Refining an Antibody Fv Against a FeoA-like Domain

The surface covered by the binder had two parts: a hydrophobic loop bearing phenylalanine and leucine, and beside it a largely helical stretch rich in arginine and lysine. It belonged to a ferrous iron transporter FeoA-like domain-containing protein from Bacillales. All structures and binding outcomes described here were computed, not measured.

The target sequence was: MASTSCSLLRLQPGSTGSIHRIEGMNPILRRRLADLGVSEGVMIRLKGKGPFLGPITLECNGQLFAIRRKEASMIEVNVS

The starting Fv was: VH: QVQLVQSGAEVKKPGASVKVSCKASGYTFTSYDISWVRQAPGQGLEWMGVINYRGDTLYAQKLQGRVTMTTDTSTSTAYMELRSLRSDDTAVYYCARLSRYGLDVWGQGTTVTVSS VL: DIQMTQSPSSLSASVGDRVTITCRASEDESYWVSWYQQKPGKAPKLLIYADDKLQTGVPSRFSGSGSGTDFTLTISSLQPEDFATYYCQQLEPPFTFGQGTKLEIK

Predicted starting complex, target first:
């Protein structure tokens, strides 16, 4: 069966997805995301994209945080 | 054909200002950012800053306060102005289009010579 | 600010050689890196973007890779037209370039 997932980086601002997979991420950031409750199956919203390839602002479990675009590309989401 | 065409060479005295233009053609100007990069004789590439169609900018910290970048969307043209010129500002100045995590189209370069 | 340190600063190689140029980031962060070729008197030309993606029209003998803070540009079989200076650039603001690597063909 073909996957319906896409990279988090491809979401439009304001869109949500559920986390399908996180691959290749640096262990320190992965641990920080886990502390924020960011894990497979959790809903995540893309709030905005910084200009000039700047950081991506995300909302998860009521918390706002930012990650780099390359890091966002490592998060695959199922689109609802 | 995507291309960036820059204004011609300039000779300036220390303390003067220079304004270089970069006219874009062959693509939707408002879809891509423009970065400015300079290269002193015999030296490497130095990133100066970037501007989007809305006029938002980000400058290299070294140049903050001396550089102004602007755009004119009606003519698809980006501009870079460098003030209070010094002899070490002598360089070739390039504009380049930022696309998909790289500067994929470059202008031909504008030589600016600062000498007394 | 991230600093990008290229090595070597210059090298000489023969046609047909495999050449590797290295770029090291000063911070262990997740950055994309691009690579450029510049011939004397010409504007730089994009070769590789997003670490390892080949720009349209660039010969397949060019390849890029990256892991952690170390990024490489490889020319698998050097040709006479590859005489140039090569630059890396990190693509997280403030878009810092490496110092350059001059490749001379023997």
């Amino acid at each position: 069966m073909a996957s319906t997932s896409c990279s988090l980086l491809r979401l439009q601002p304001g869109s949500t997805g559920s986390i399908h997979r996180i691959e290749g991420m640096n262990p320190i950031l992965r641990r920080r995301l886990a502390d924020l409750g960011v894990s497979e199956g959790v809903m995540i919203r893309l709030k905005g994209k910084g200009p000039f390839l700047g950081p991506i602002t995300l909302e998860c479990n009521g918390q706002l945080f930012a990650i780099r675009r390359k890091e966002a590309s490592m998060i695959e989401v199922n689109v609802s | 054909q995507v291309q960036l065409v820059q204004s011609g060479a300039e000779v300036k005295k220390p303390g003067a200002s220079v304004k270089v233009s970069c006219k874009a053609s062959g693509y939707t100007f408002t879809s891509y950012d423009i970065s400015w990069v300079r290269q002193a004789p015999g030296q490497g590439l130095e990133w100066m800053g970037v501007i989007n169609y809305r006029g938002d900018t980000l400058y290299a910290q070294k140049l903050q306060g001396r550089v102004t970048m602007t755009t004119d969307t009606s003519t698809s043209t980006a501009y870079m102005e460098l003030r209070s010129l010094r002899s070490d500002d002598t360089a070739v100045y390039y504009c380049a289009r930022l696309s998909r995590y790289g500067l994929d189209v470059w202008g031909q370069g504008t030589t600016v010579t600062v000498s007394s | 600010d991230i600093q990008m340190t290229q090595s070597p600063s210059s090298l000489s190689a023969s046609v047909g050689d495999r050449v590797t140029i290295t770029c090291r980031a000063s911070e262990d962060e997740s950055y994309w890196v691009s690579w450029y070729q510049q011939k004397p008197g010409k504007a730089p030309k994009l070769l590789i973007y997003a670490d390892d993606k080949l720009q349209t029209g660039v010969p397949s003998r060019f390849s890029g890779s990256g892991s952690g803070t170390d990024f490489t540009l490889t020319i698998s079989s050097l040709q006479p037209e590859d005489f140039a200076t090569y630059y890396c650039q990190q693509l997280e603001p403030p878009f810092t370039f490496g110092q350059g690597t001059k490749l001379e063909i023997k």

Residues are numbered sequentially along each chain, not by an antibody numbering scheme. Binder residues are marked VH or VL, and all others belong to the target. Each candidate was compared with the parent sequence, the best design at that point.

In the starting model, VH Asp33, Val50, Asn52, Asp56 and Leu58 surrounded target Phe52, joined by VL Pro93 and Phe95. VH Leu98 and Tyr101 lay against Leu53, as did VL Leu91 and Phe95. The light chain also covered the charged stretch from Arg68 to Ser73.

Introducing VL D51A led to a large predicted loss of binding. VL Asp51, in CDR-L2, had formed a salt bridge with target Lys70, and without it the Fv could not be placed reliably. Alanine offers a lysine neither charge nor hydrogen bonds, so the ion pair was probably an important anchor.

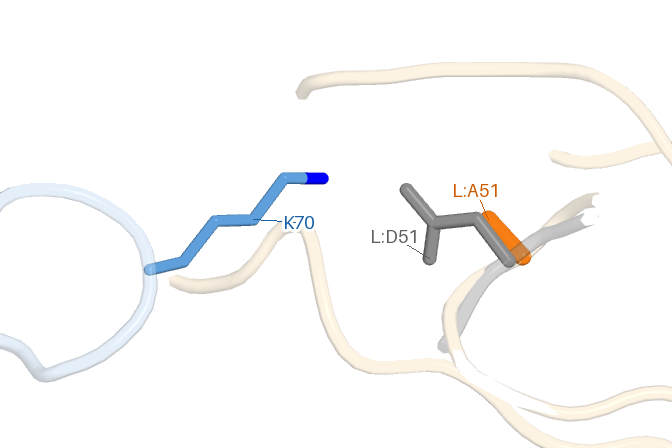
VL D51A overlaid on the parent pose near target Lys70, with the old side chain gray, the new one orange and target residues blue. In every panel, a dashed line is a polar contact in that particular model; a bond that most other predictions lack is treated as absent in the text.

Computationally, the candidate carrying VH V50T + VH L98D + VH Y101F + VL S30D bound very unfavorably compared with the parent sequence. No dependable model of the complex emerged. VH Val50 had touched Phe52, VH Leu98 and Tyr101 had touched Leu53, and VL Ser30 had rested against Lys70 and Glu71. Polar groups beside the hydrophobic loop may have been costly, but no single substitution could be blamed.

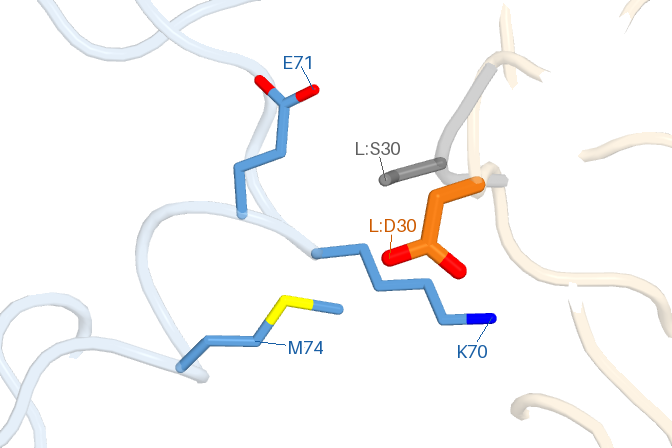
VL S30D overlaid on the parent pose, with target Lys70, Glu71 and Met74.

The VH T57G variant seemed, in the prediction, to bind about as strongly as the parent sequence. Threonine at this CDR-H2 position only grazed Phe52, and glycine did the same. VH Asp56 and VL Pro93 slipped away from that ring without evident cost, and the substitution was not kept.

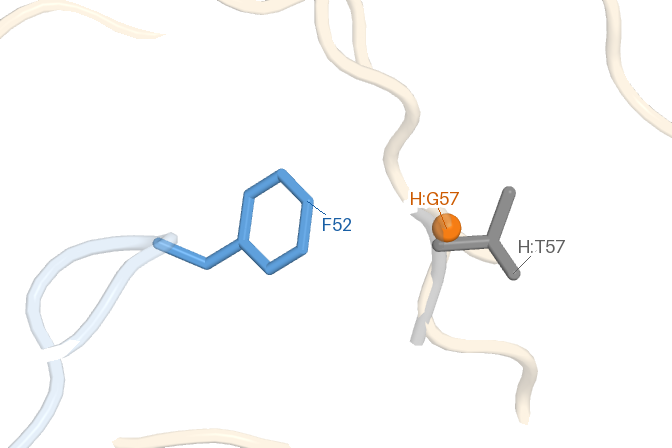
VH T57G beside target Phe52.

With VH N52W, the candidate was predicted to fall far behind the parent sequence. VH Asn52 had sat against the ring of target Phe52, whereas the tryptophan variant had no well-defined binding position. Aromatic rings often pair well, but this site probably lacked room for an indole.

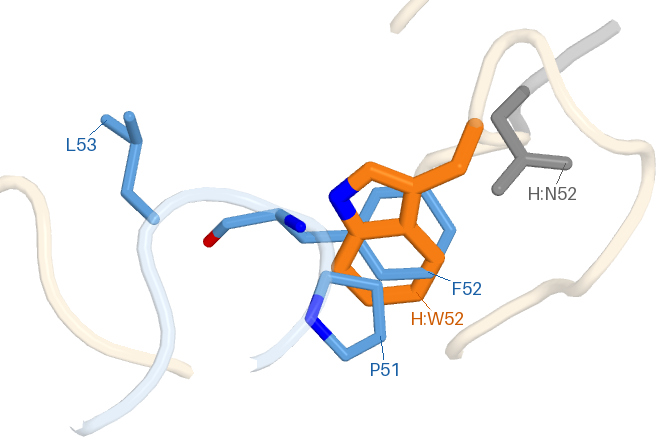
VH N52W overlaid on the parent pose, with target Pro51, Phe52 and Leu53.

Combining VH L58R + VH L98A + VH Y101K + VL L91E brought essentially no change in predicted binding. VH Arg58 still lay against Phe52, but VH Ala98 and Lys101 made no lasting contact, and VL Glu91 scarcely reached Leu53. VL Phe95 also lost Leu53, VL Pro93 lost Phe52, and VH Arg100 approached the like-charged target Arg10. The contacts did not explain why so much could be given up so cheaply. The parent sequence was retained.

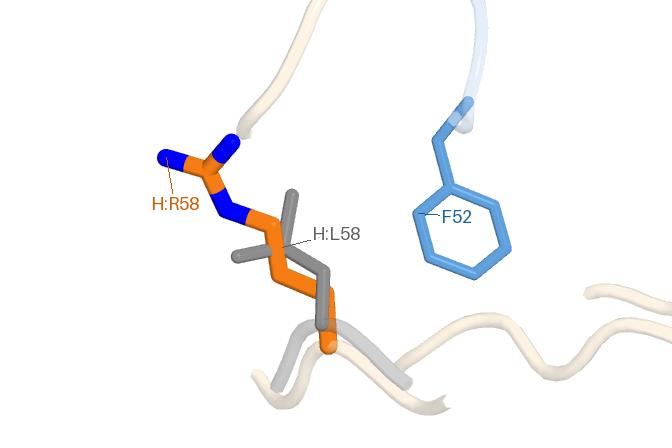
VH L58R beside target Phe52.

In the calculations, the candidate carrying VL W32Q compared unfavorably with the parent sequence as a binder. The tryptophan in CDR-L1 had spread across Arg69, Lys70 and Ser73, and the glutamine variant could not be positioned with confidence. A broad ring can shelter the aliphatic portions of arginine and lysine, which a narrow, polar glutamine presumably did less well.

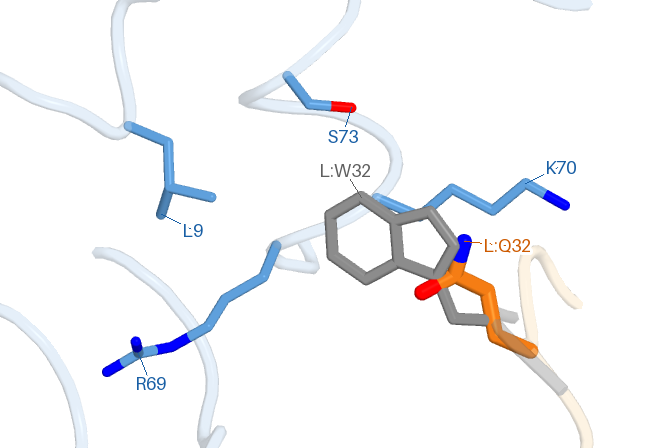
VL W32Q with target Leu9, Arg69, Lys70 and Ser73.

The VH Y53H + VH D56I + VL E29A + VL E92D variant was expected to bind much less strongly than the parent sequence. Its placement on the target was uncertain. VH Tyr53 had made no consistent contact and VH Asp56 had touched Phe52, while VL Glu29 and Glu92 had both formed salt bridges with Arg68. Removing one acid and shortening the other may have left that arginine poorly paired, although the heavy-chain changes could also have contributed.

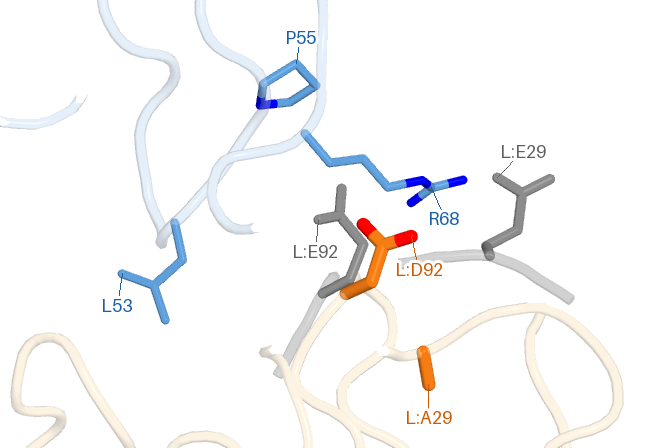
VL E92D and VL E29A overlaid on the parent pose, with target Leu53, Pro55 and Arg68.

With VL F95H in place, the parent sequence was outperformed in predicted binding. Phenylalanine at this CDR-L3 position had made nonpolar contacts with Phe52 and Leu53. Histidine remained against Phe52 and added a hydrogen bond to its backbone. A ring able to satisfy a main-chain polar group apparently outweighed the lost contact with Leu53 and the withdrawal of VH Asp56 from Phe52. This candidate became the parent sequence.

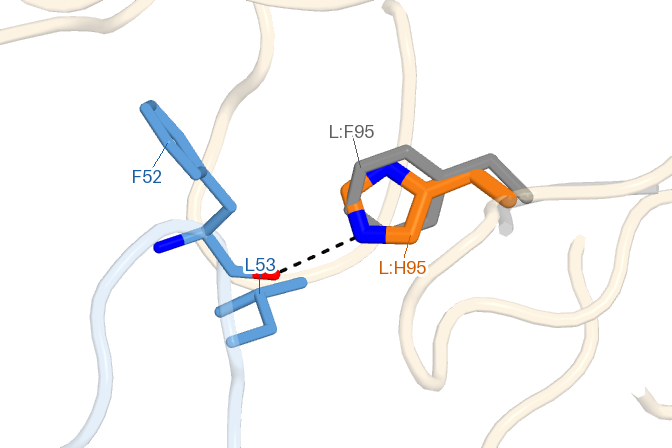
VL F95H with target Phe52 and Leu53.

Introducing VL P93E resulted in a loss of predicted binding. In the new parent, VL Pro93 fitted against Phe52, Leu53 and Gly54, whereas glutamate only brushed Pro51. VH Asp56 regained Phe52 and VL Tyr31 settled on Arg68, but these gains did not compensate. Proline's compact ring likely suited the hydrophobic loop and may also have stiffened CDR-L3.

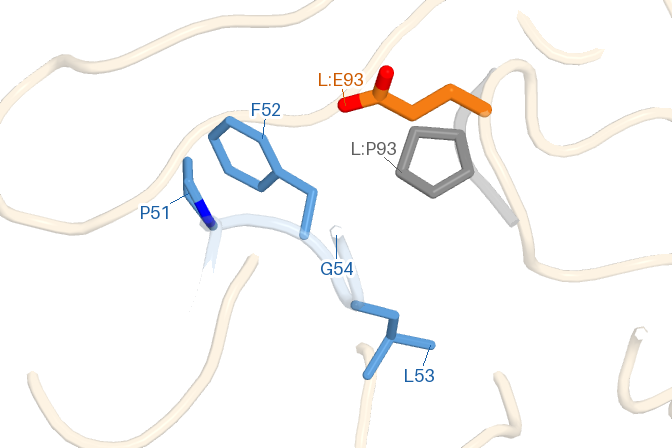
VL P93E with target Pro51, Phe52, Leu53 and Gly54.

Computationally, the candidate carrying VH L58F bound less favorably than the parent sequence. Leucine and phenylalanine both lay against target Phe52, so the contacts offered no explanation. Since arginine had been tolerated here in a combination, the difficulty may have been the rigid ring rather than size alone.

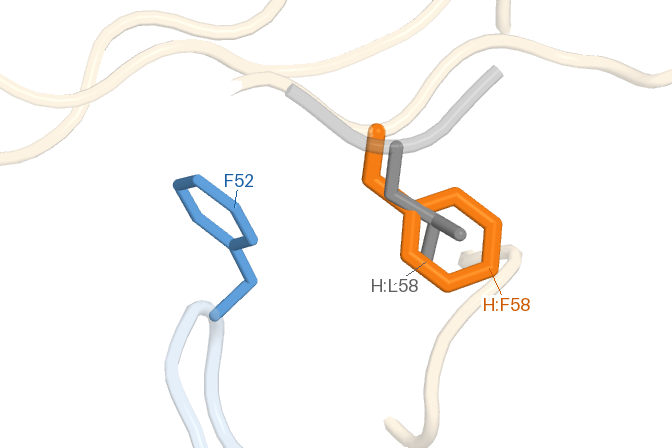
VH L58F beside target Phe52.

The VL S30V variant appeared in the model to bind less strongly than the parent sequence. Serine had touched both Lys70 and Glu71, while valine kept only Lys70. A branched, nonpolar side chain was probably a poor match for this charged edge of the site.

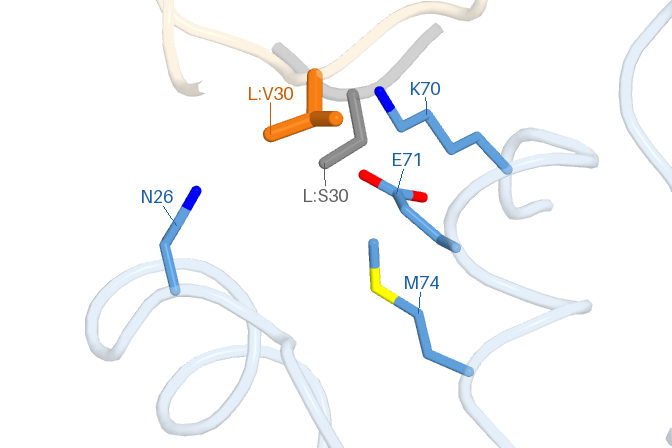
VL S30V with target Asn26, Lys70, Glu71 and Met74.

With VL E29D, the parent sequence was matched in predicted binding. Glutamate had lain along Arg68 and formed a salt bridge with it, while the shorter aspartate made no stable contact. That ion pair therefore seemed to contribute little, as is common for salt bridges exposed to water. The substitution was not adopted.

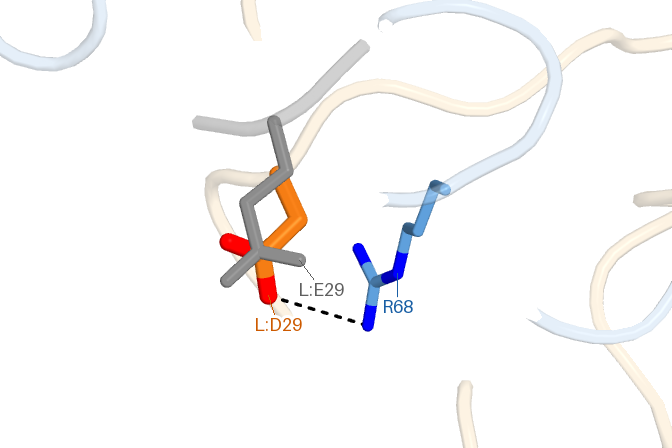
VL E29D near target Arg68.

Introducing VL Y31V brought an improvement in predicted binding. Both tyrosine and valine hydrogen-bonded to Lys70 through the binder's backbone, so the contacts did not account for the gain. The smaller, beta-branched residue may have let CDR-L1 settle more comfortably. The substitution joined VL F95H in the parent sequence.

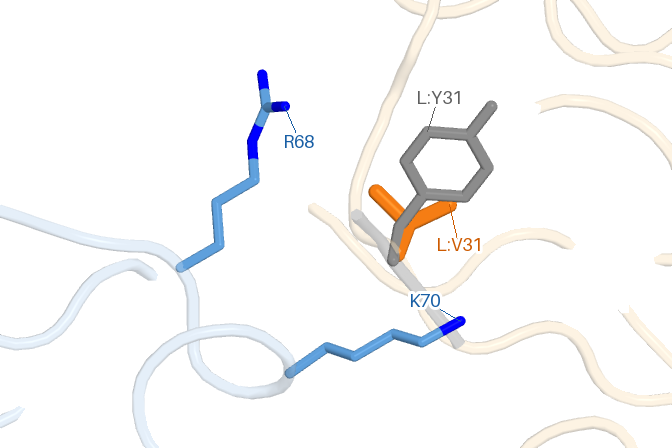
VL Y31V with target Arg68 and Lys70.

In the calculations, the candidate carrying VL P93S bound far less favorably than the parent sequence. Serine kept none of the proline's contacts with Phe52, Leu53 and Gly54. VL Leu91 also lost Leu53, although VH Tyr101 picked it up and VH Asp56 touched Phe52. Together with the glutamate result, this suggested a need for proline's shape and rigidity that neither a long nor a short polar residue could meet.

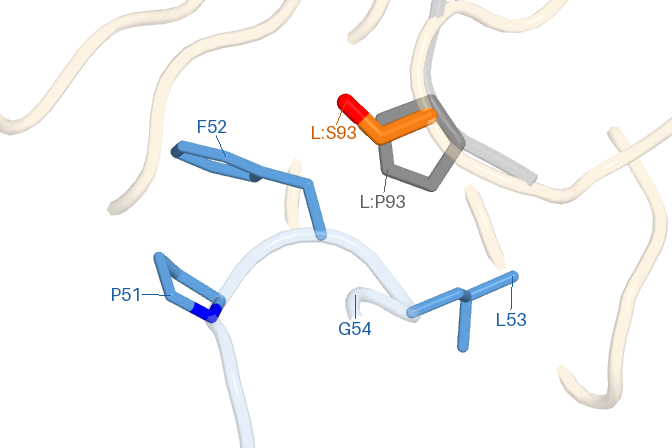
VL P93S with target Pro51, Phe52, Leu53 and Gly54.

The VH D56W + VH Y101R + VL E29G + VL S30D variant was predicted to bind more strongly than the parent sequence. VH Asp56 had only skimmed Phe52, whereas tryptophan rested against Pro51, a common pairing of rings. Neither residue at VH position 101 held a contact. At VL position 29, the salt bridge to Arg68 gave way to a hydrogen bond from the glycine backbone. VL Asp30 traded the serine's hydrogen bond to Glu71 for one to Asn26 and lay against Lys70, Glu71 and Met74, despite sharing the glutamate's charge.

VL S30D had also appeared in an earlier, unfavorable combination, so its value may have depended on its neighbors. No substitution could be credited alone, and all four were carried forward.

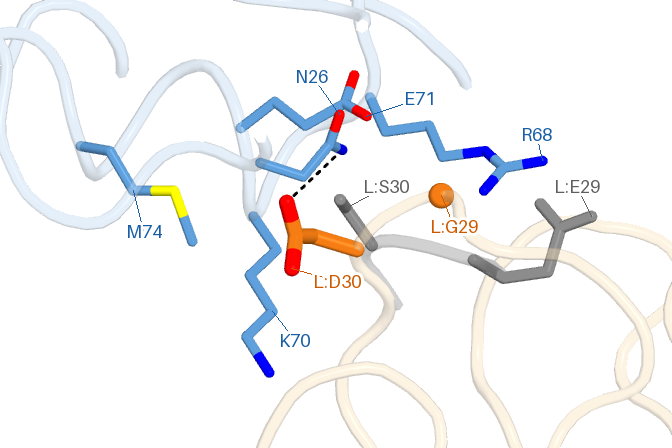
VL S30D and VL E29G with target Asn26, Arg68, Lys70, Glu71 and Met74.

With VH V50T + VL G29A + VL D30E + VL V31Q, the parent sequence remained by far the better predicted binder. VH Thr50 still touched Phe52, but CDR-L1 lost much of its hold. VL Ala29 lacked the hydrogen bond to Arg68, and VL Glu30 kept only the contact with the like-charged Glu71. VL Gln31 hardly reached Lys70, where valine had made a backbone hydrogen bond while leaning on Arg68. VL Glu92 also left Pro55. Lengthening adjacent side chains may have displaced the loop, though their effects could not be separated.

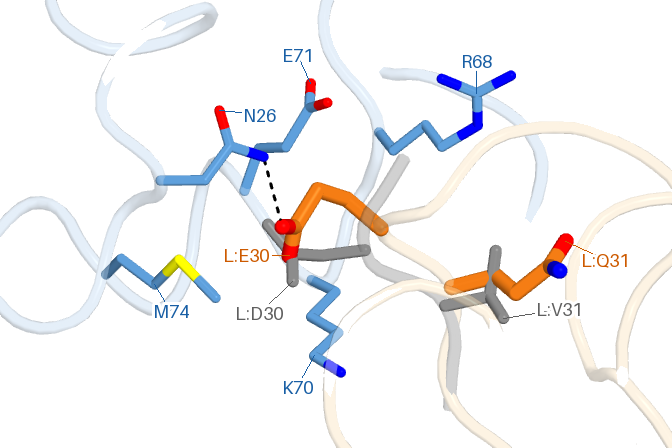
VL D30E and VL V31Q with target Asn26, Arg68, Lys70, Glu71 and Met74.

Introducing VL D51Q caused a loss of predicted binding. The salt bridge to Lys70 dwindled to a glancing contact, and VL Glu92 lost Pro55. Glutamine is polar but neutral, so this result and the earlier alanine both pointed to the importance of the negative charge.

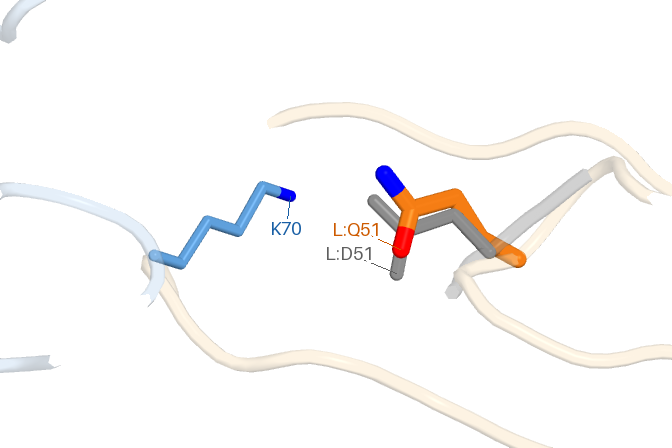
VL D51Q near target Lys70.

Computationally, the candidate carrying VH W56F bound comparably to the parent sequence. Phenylalanine gave up the tryptophan's contact with Pro51 and only grazed Phe52. The Pro51 contact thus seemed dispensable, and tryptophan simply stayed with the unchanged parent.

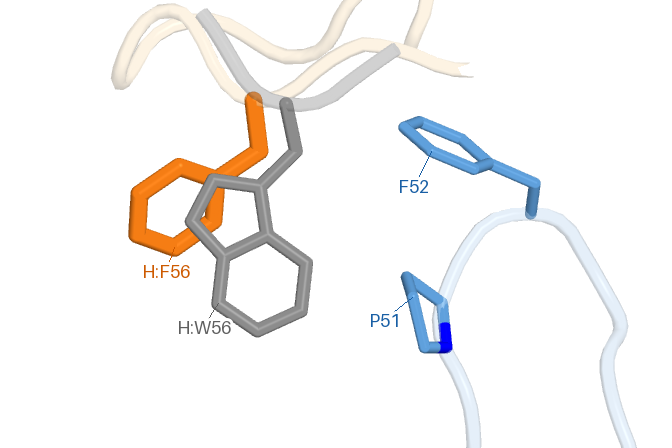
VH W56F with target Pro51 and Phe52.

The best design overall carried VH D56W + VH Y101R + VL E29G + VL S30D + VL Y31V + VL F95H. It was predicted to bind far better than the starting Fv, with a confidently modelled interface in which VL Glu27 now supplied the salt bridge to Arg68.

The final sequence was: VH: QVQLVQSGAEVKKPGASVKVSCKASGYTFTSYDISWVRQAPGQGLEWMGVINYRGWTLYAQKLQGRVTMTTDTSTSTAYMELRSLRSDDTAVYYCARLSRRGLDVWGQGTTVTVSS VL: DIQMTQSPSSLSASVGDRVTITCRASEDGDVWVSWYQQKPGKAPKLLIYADDKLQTGVPSRFSGSGSGTDFTLTISSLQPEDFATYYCQQLEPPHTFGQGTKLEIK

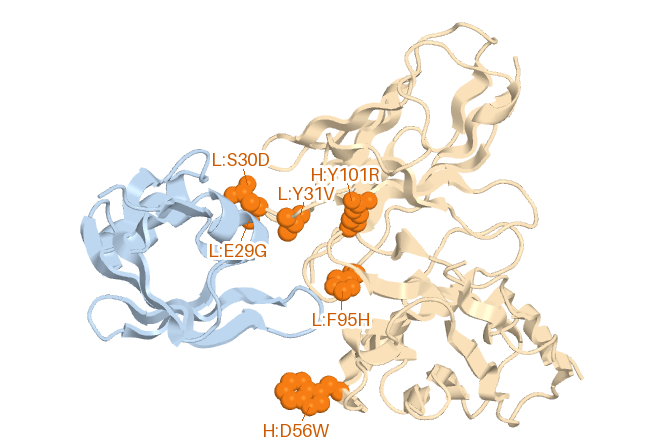
The whole final complex, with the target pale blue, the binder pale orange and side chains that differ from the start as orange spheres.

On the hydrophobic loop, the predictions favored a close fit around target Phe52 and Leu53: proline at VL 93, a histidine able to hydrogen-bond to the target backbone at VL 95, and the original asparagine and leucine at VH 52 and 58. On the charged stretch, they favored an acid at VL 51 for Lys70 and a broad aromatic at VL 32. They also favored a compact Gly-Asp-Val at VL 29 to 31, with backbone hydrogen bonds to Arg68 and Lys70, although only the valine was tested alone. VH 57, the choice of aromatic at VH 56 and the salt bridge from VL 29 appeared to matter little. The predictions weighed against bulky rings at VH 52 and 58, polar replacements at VL 32 and 93, valine at VL 30, lengthening VL 29 to 31 together, and neutralizing the partner of Lys70.